Mutating a minibinder against a bacterial NifU domain protein

The target was a bacterial NIF system FeS cluster assembly NifU N-terminal domain-containing protein.

Target sequence: MLELNEKIKEHFRNPKNVGEIENPEGMGAINNPVCGDTTKLYLRIKNGVVEDAKFLSFGCAVTIASASVFTEKIKGKAISKLFLGTDEEIVQRLMSLIENELGEIPPIKLHCPPATVQVFLEAITGYIEKEGMIELGSRAKSLIPQISEYYKRGEEKE

Starting binder sequence: GRNYTMYGGQLPDYTILEVIEPNKEKETFRMRVRDKKTGEIKIVDIPEEPILDTHLLVIPKKEN

Predicted complex (target, then binder):
Amino acid sequence: MLELNEKIKEHFRNPKNVGEIENPEGMGAINNPVCGDTTKLYLRIKNGVVEDAKFLSFGCAVTIASASVFTEKIKGKAISKLFLGTDEEIVQRLMSLIENELGEIPPIKLHCPPATVQVFLEAITGYIEKEGMIELGSRAKSLIPQISEYYKRGEEKE
Amino acid sequence: GRNYTMYGGQLPDYTILEVIEPNKEKETFRMRVRDKKTGEIKIVDIPEEPILDTHLLVIPKKEN
């Protein structure tokens, strides 16, 4: 049974930041490895700050709401501050941009927010490397495989 | 007016051609649909619940 709270439904009814950005500084696309939902993410980045973010999506309500909330919350964030701390702290910080806003997500949909974080990491890696920030780019790229644990959260242990 | 549309979702009786607007109070979406049995294109109010798990393409609306 799929019961979604009002925060998720509001972002589904009225998603924010739907669209493309011309000549974006960061761009990525992902098929969610669990459900096949797709999200494309476009980032405008100026002086190391995510100035604007837009998305296109083919997916369910939780996928659409995740992208809507993430693009709202990532605006104004400095890349240097997003990548402070341990790998786990960075991934959790990015995940919290979605989950703090959407509240309780049904277990069968817990794989949706991780895909939005992964596509962001893919989009920002391209920008970081283009700017010549080699060490930070390697760090950002290395976080992508670590998302695999977040895709598993809805599974019951035997 | 909204600046986006959704389409492509498949309901038992309808193909979703355009999501026109939500109605939060009634928990419905007003939609342009194609009736699968008759081929008729019409505007209907569809309950929200079956749509939440339907895959929809979300893109910007074309400007007129």

All structures and effects on binding described here were computed, so they are best read as plausible guesses and not as measurements.

In round 1, the prediction for Leu52Val placed it below the starting design, which remained the current lead. In a binder loop, Leu52 had nestled against target Leu4, Phe12 and Ala61 and formed a backbone hydrogen bond with Ala61. The variant had no reliable bound structure, but valine was probably too short to fill this hydrophobic patch.

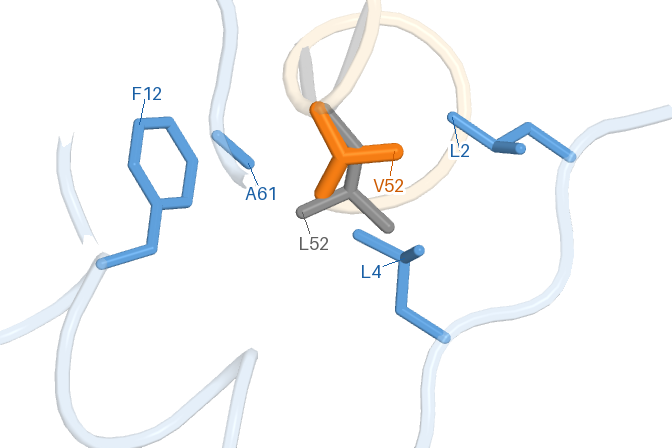
Leu52Val, with the old side chain in gray, the new one in orange, and target Leu2, Leu4, Phe12 and Ala61 in blue. In every panel, a dashed line is a polar contact in that particular model; the description keeps to bonds found in a majority of the models.

Round 2 introduced Leu56Gly, and predicted affinity worsened sharply. On a binder strand, Leu56 had rested against target Phe12 and hydrogen-bonded to target Gly59, backbone to backbone. The variant could not be placed with confidence. Glycine removes the hydrophobic side chain and loosens the backbone, so both packing and strand pairing may have suffered.

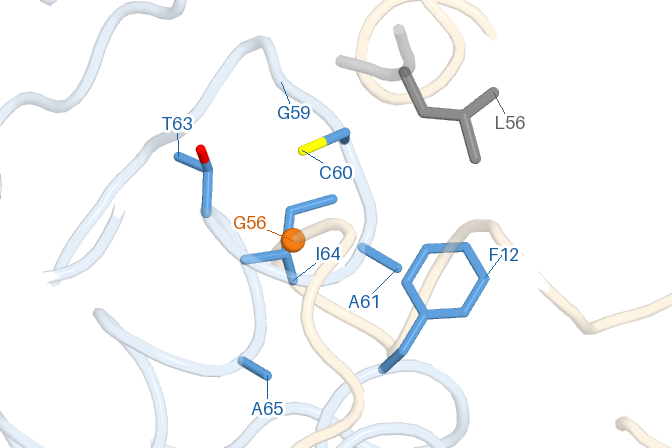
Leu56Gly laid onto the earlier design's pose, with target residues including Phe12, Gly59, Ala61 and Ile64.

Between the current lead and the Val58His variant of round 3, the better predicted binder was the lead. Further along the same strand, Val58 had touched target Val18 and Ile64 while pairing with the backbone of target Ser57. No dependable pose emerged for histidine, whose larger, polar ring likely suited these aliphatic neighbors poorly.

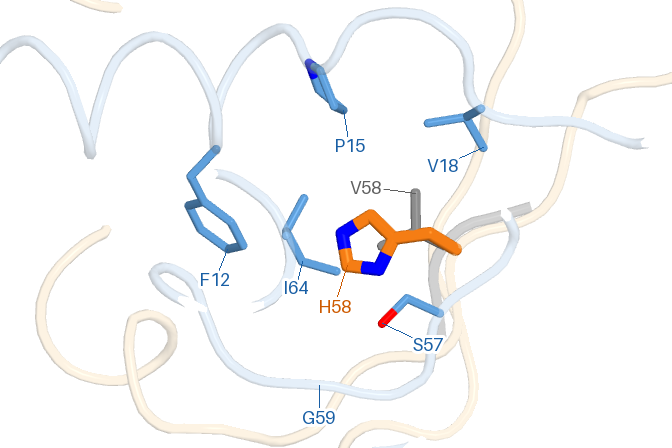
Val58His, with target residues including Val18, Ser57 and Ile64.

Round 4, Asp53Leu, was a computed regression from the current lead. The binder's loop residue Asp53 had lain against target Leu2 and formed a salt bridge with target Lys109. The variant's placement was uncertain. Leucine might have suited Leu2, but apparently that could not make up for the missing charge.

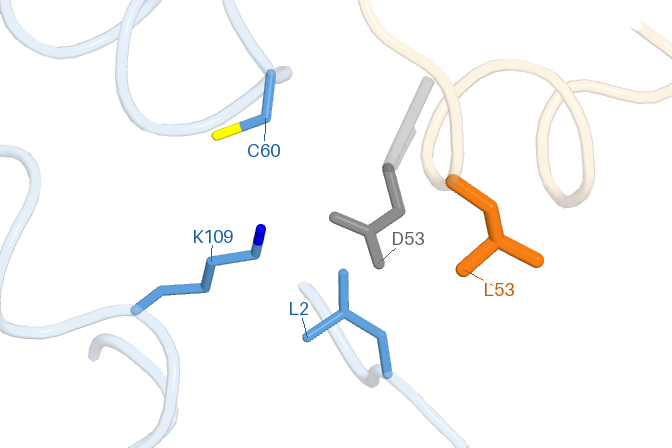
Asp53Leu, with target Leu2, Cys60 and Lys109.

Following Leu52Ile in round 5, the binder was expected to hold the target less tightly, and no convincing pose was found. Isoleucine matches leucine in size, so bulk alone could not explain the fit against target Leu4, Phe12 and Ala61. Both isoleucine and valine branch next to the backbone, which suggested that this site preferred leucine's shape.

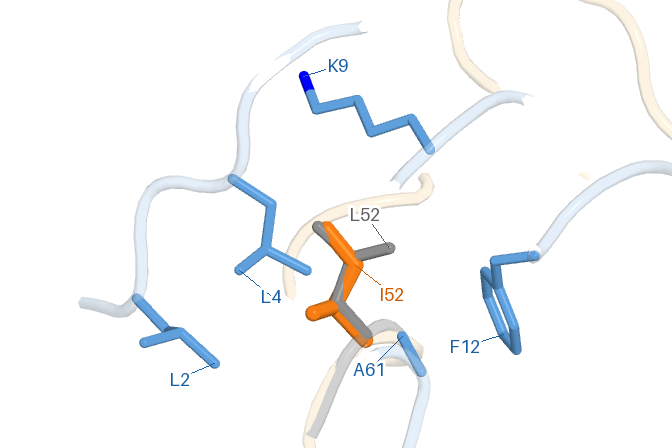
Leu52Ile, with target Leu2, Leu4, Lys9, Phe12 and Ala61.

In round 6, modelling put Lys24Glu below the current lead. Binder Lys24, in a loop, had leaned on target Arg13 despite their like charges. Reversing the charge might seem helpful, yet it left the binding mode unresolved. Target Glu6 and Glu10 were also nearby and may have repelled the new glutamate.

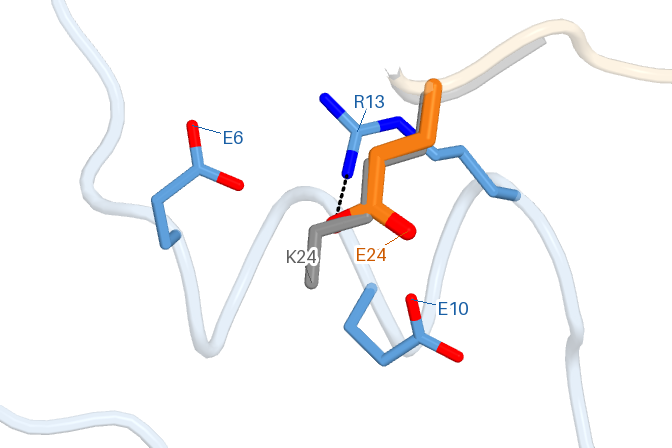
Lys24Glu, with target Glu6, Glu10 and Arg13.

Round 7 brought Thr54Gly, and computed affinity fell. Binder Thr54 had only grazed target Gly59 and Cys60, so direct contacts explained little, and the variant gave no trustworthy structure. Glycine may have made the loop too flexible to hold the neighboring interface residues in place.

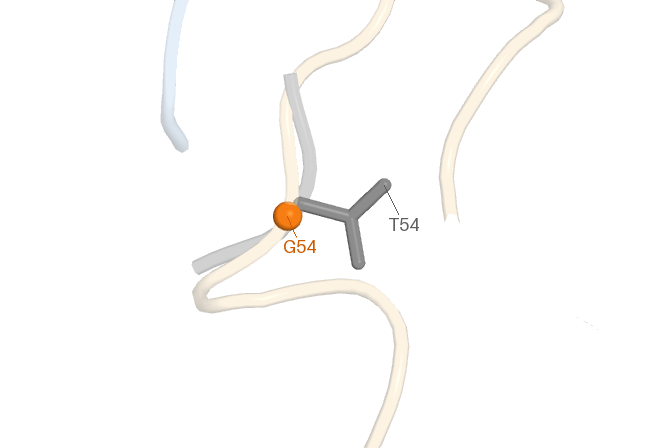
Thr54Gly, with no target residue close enough to be drawn.

Of the current lead and the Asp53Arg variant of round 8, the lead was predicted to bind better. Arginine put a positive charge where aspartate had paired with target Lys109, and the complex could not be modelled reliably. Taken with Asp53Leu, this suggested that the negative charge mattered at this position.

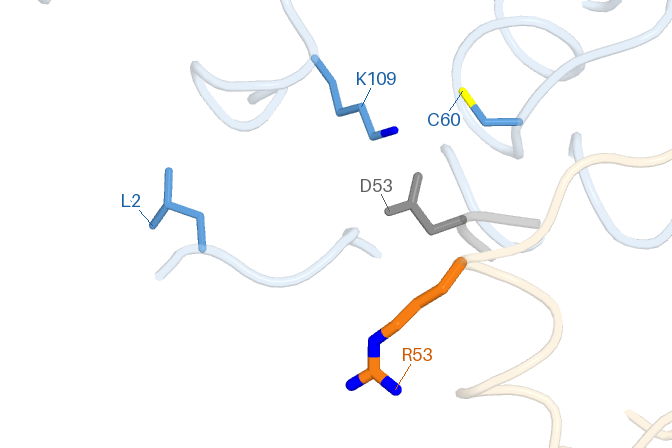
Asp53Arg, with target Leu2, Cys60 and Lys109.

Round 9, His55Lys, was a predicted improvement on the current lead. In the binder loop, His55 had hydrogen-bonded to target Asp37 and lain against target Phe58 and Gly59. Lysine kept that packing, settled against Asp37 in a salt bridge, and hydrogen-bonded to the backbone of target Cys35. Elsewhere, binder Leu52 gained contact with target Lys9. Lysine probably suited the site because its hydrocarbon stem could follow the aromatic surface while its charged tip reached the acid. The mutation was carried forward.

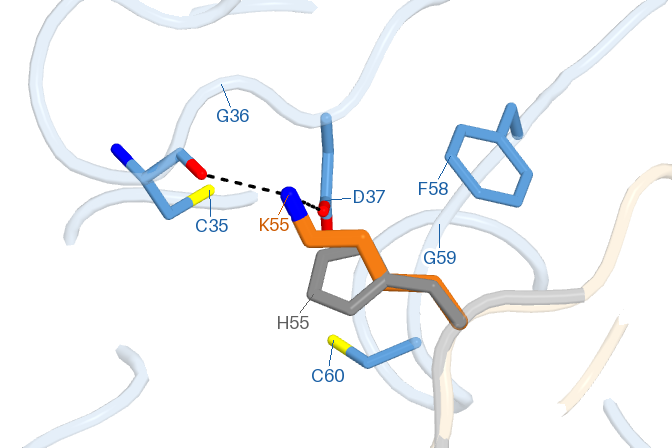
His55Lys, with target residues including Cys35, Asp37, Phe58 and Gly59.

After Thr54Val in round 10, the binder was expected to bind about as tightly as the current lead. Valine, like threonine, only brushed target Gly59 and Cys60, and a new salt bridge between binder Lys24 and target Glu10 brought no clear benefit. Set beside the glycine result, this suggested that the loop valued a branched side chain more than the hydroxyl. The mutation was not kept.

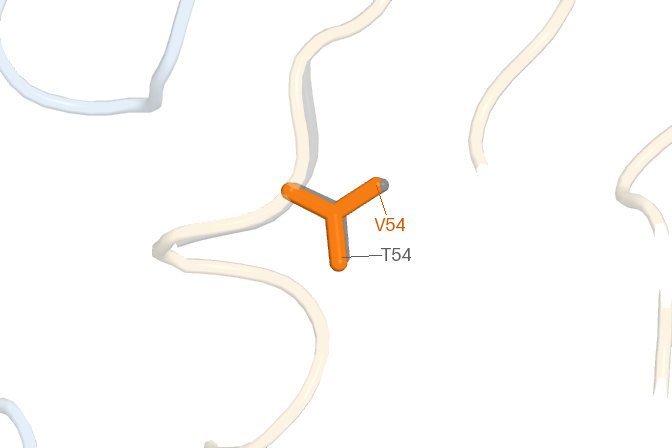
Thr54Val, with no target residue near enough to show.

In round 11, the prediction placed Lys55Ile far below the current lead. Isoleucine could offer neither the salt bridge to target Asp37 nor the side-chain hydrogen bond to target Cys35, and the variant found no well-defined position. Histidine and lysine had both engaged Asp37, so a polar partner for this acid seemed important.

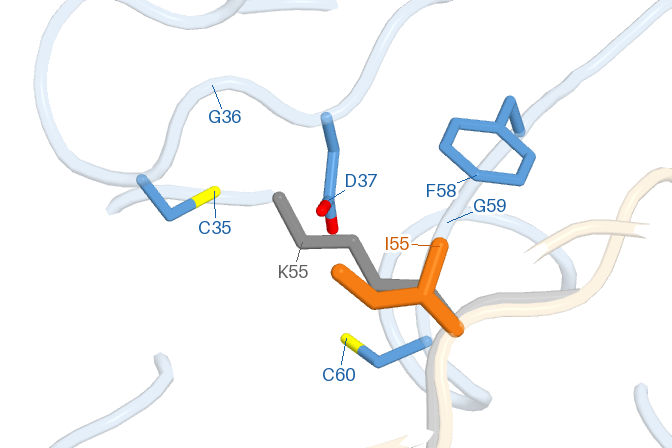
Lys55Ile, with target residues including Cys35, Asp37 and Phe58.

Round 12 introduced Tyr7Lys, and predicted affinity improved. At this position on the binder's first strand, neither tyrosine nor lysine made lasting contact with the target, so contacts did not explain the gain. An effect on the binder's own fold or overall charge was possible. The variant became the current lead.

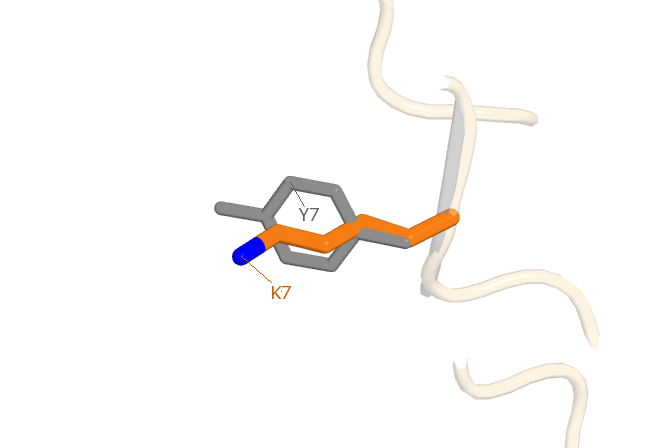
Tyr7Lys, with no target residue within drawing distance.

Between the current lead and the Thr5Val variant of round 13, the better predicted binder was the variant. This position also lay on the first strand, and neither residue touched the target consistently. Valine favors strands and may have steadied the one carrying the binder's interface residues Tyr4 and Met6, though the contacts gave no evidence of this. The mutation was retained alongside His55Lys and Tyr7Lys.

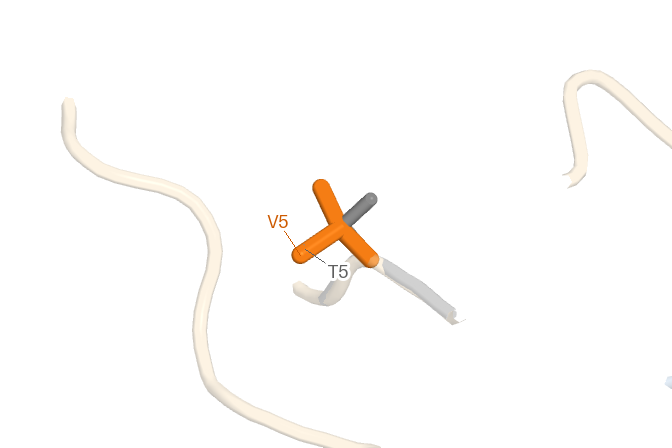
Thr5Val, with no target residue close enough to appear.

Round 14, Leu57Ala, gave essentially no change from the current lead in predicted binding. The binder's strand residue Leu57 had rested on target Phe58, whereas alanine only skimmed target Ser57 and Phe58. Binder Pro60 also traded its contact with target Gly19 for one with Glu20. The leucine's packing therefore seemed to contribute little, and the lead stayed as it was.

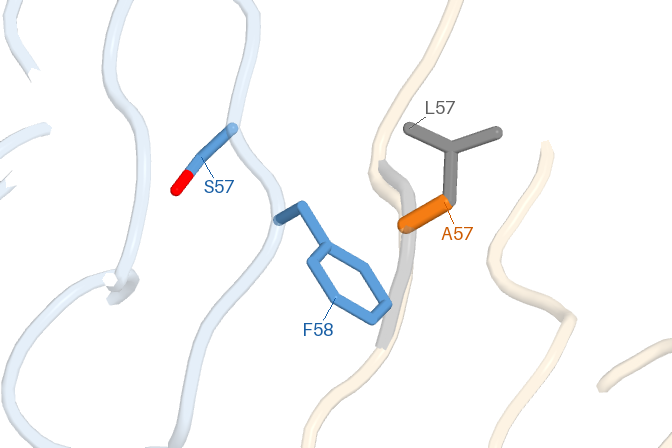
Leu57Ala, with target Ser57 and Phe58.

Following Tyr4Arg in round 15, the binder was expected to bind less tightly than the current lead. On the first strand, Tyr4 had lain against target Pro15 and Val18. Arginine kept those contacts and added a hydrogen bond to the backbone of target Arg13, so the contacts alone did not account for the decline. A flat aromatic ring may have covered this nonpolar patch better than a flexible, charged chain.

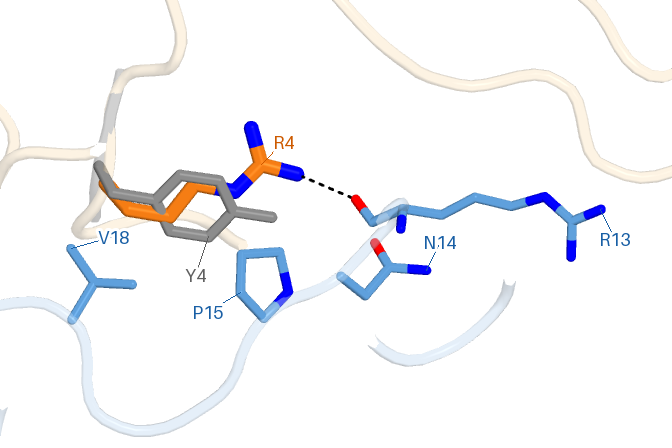
Tyr4Arg, with target Arg13, Asn14, Pro15 and Val18.

In round 16, modelling ranked Phe29Val below the current lead. From the binder's third strand, Phe29 had reached target Phe12 and Arg13, while valine maintained no contact with the target. The smaller side chain presumably could not span the gap that the ring had filled.

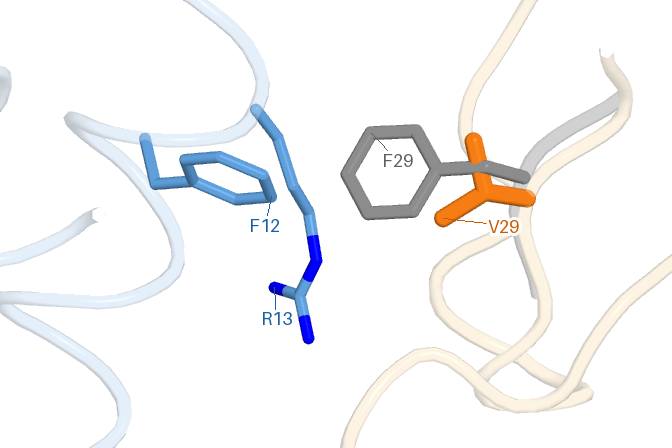
Phe29Val, with target Phe12 and Arg13.

Round 17 brought Ile59Lys, and computed affinity dropped steeply. Binder Ile59 had made only glancing contact with target Val18 and Leu56, and the variant had no credible pose, so contacts left the size of the loss unexplained. Isoleucine may have supported the binder strand that paired with the target in a way that a flexible, charged lysine could not.

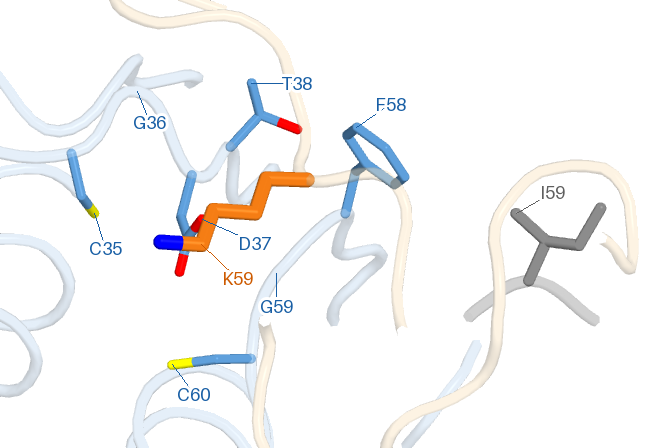
Ile59Lys laid onto the earlier design's pose, with target residues including Cys35, Asp37 and Phe58.

The best design overall was the lead from round 13, carrying Thr5Val, Tyr7Lys and His55Lys. It was predicted to bind far better than the starting design, and its interface was modelled with confidence.

Final binder sequence: GRNYVMKGGQLPDYTILEVIEPNKEKETFRMRVRDKKTGEIKIVDIPEEPILDTKLLVIPKKEN

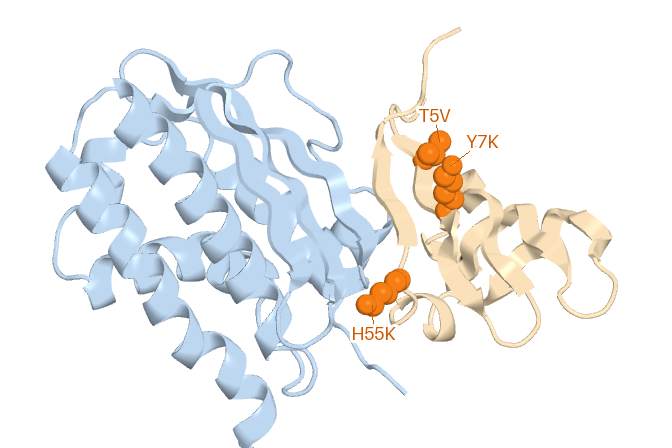
The whole final complex, with the target in pale blue, the binder in pale orange, and the side chains from Thr5Val, Tyr7Lys and His55Lys as orange spheres.

For this target, the predictions favored a binder whose loop and strand made backbone hydrogen bonds to target Ala61, Gly59 and Ser57 while presenting well-fitted hydrophobic side chains. That meant leucine at binder positions 52 and 56 against target Phe12, and valine at 58 against target Val18 and Ile64. Aromatic rings were preferred at binder position 29, beside target Phe12 and Arg13, and at position 4, over target Pro15 and Val18. Charge pairing called for aspartate at binder position 53, facing target Lys109, and lysine at 55, facing target Asp37. Away from the interface, binder Val5 and Lys7 were favored for uncertain reasons, while at its margin valine at 54 and alanine at 57 were tolerated.

Within the binder, the predictions argued most strongly against glycine at 56, isoleucine at 55 and lysine at 59. They also disfavored branching next to the backbone at 52, loss of the acid at 53, glycine at 54, histidine at 58, glutamate at 24, and giving up the ring for arginine at 4 or valine at 29.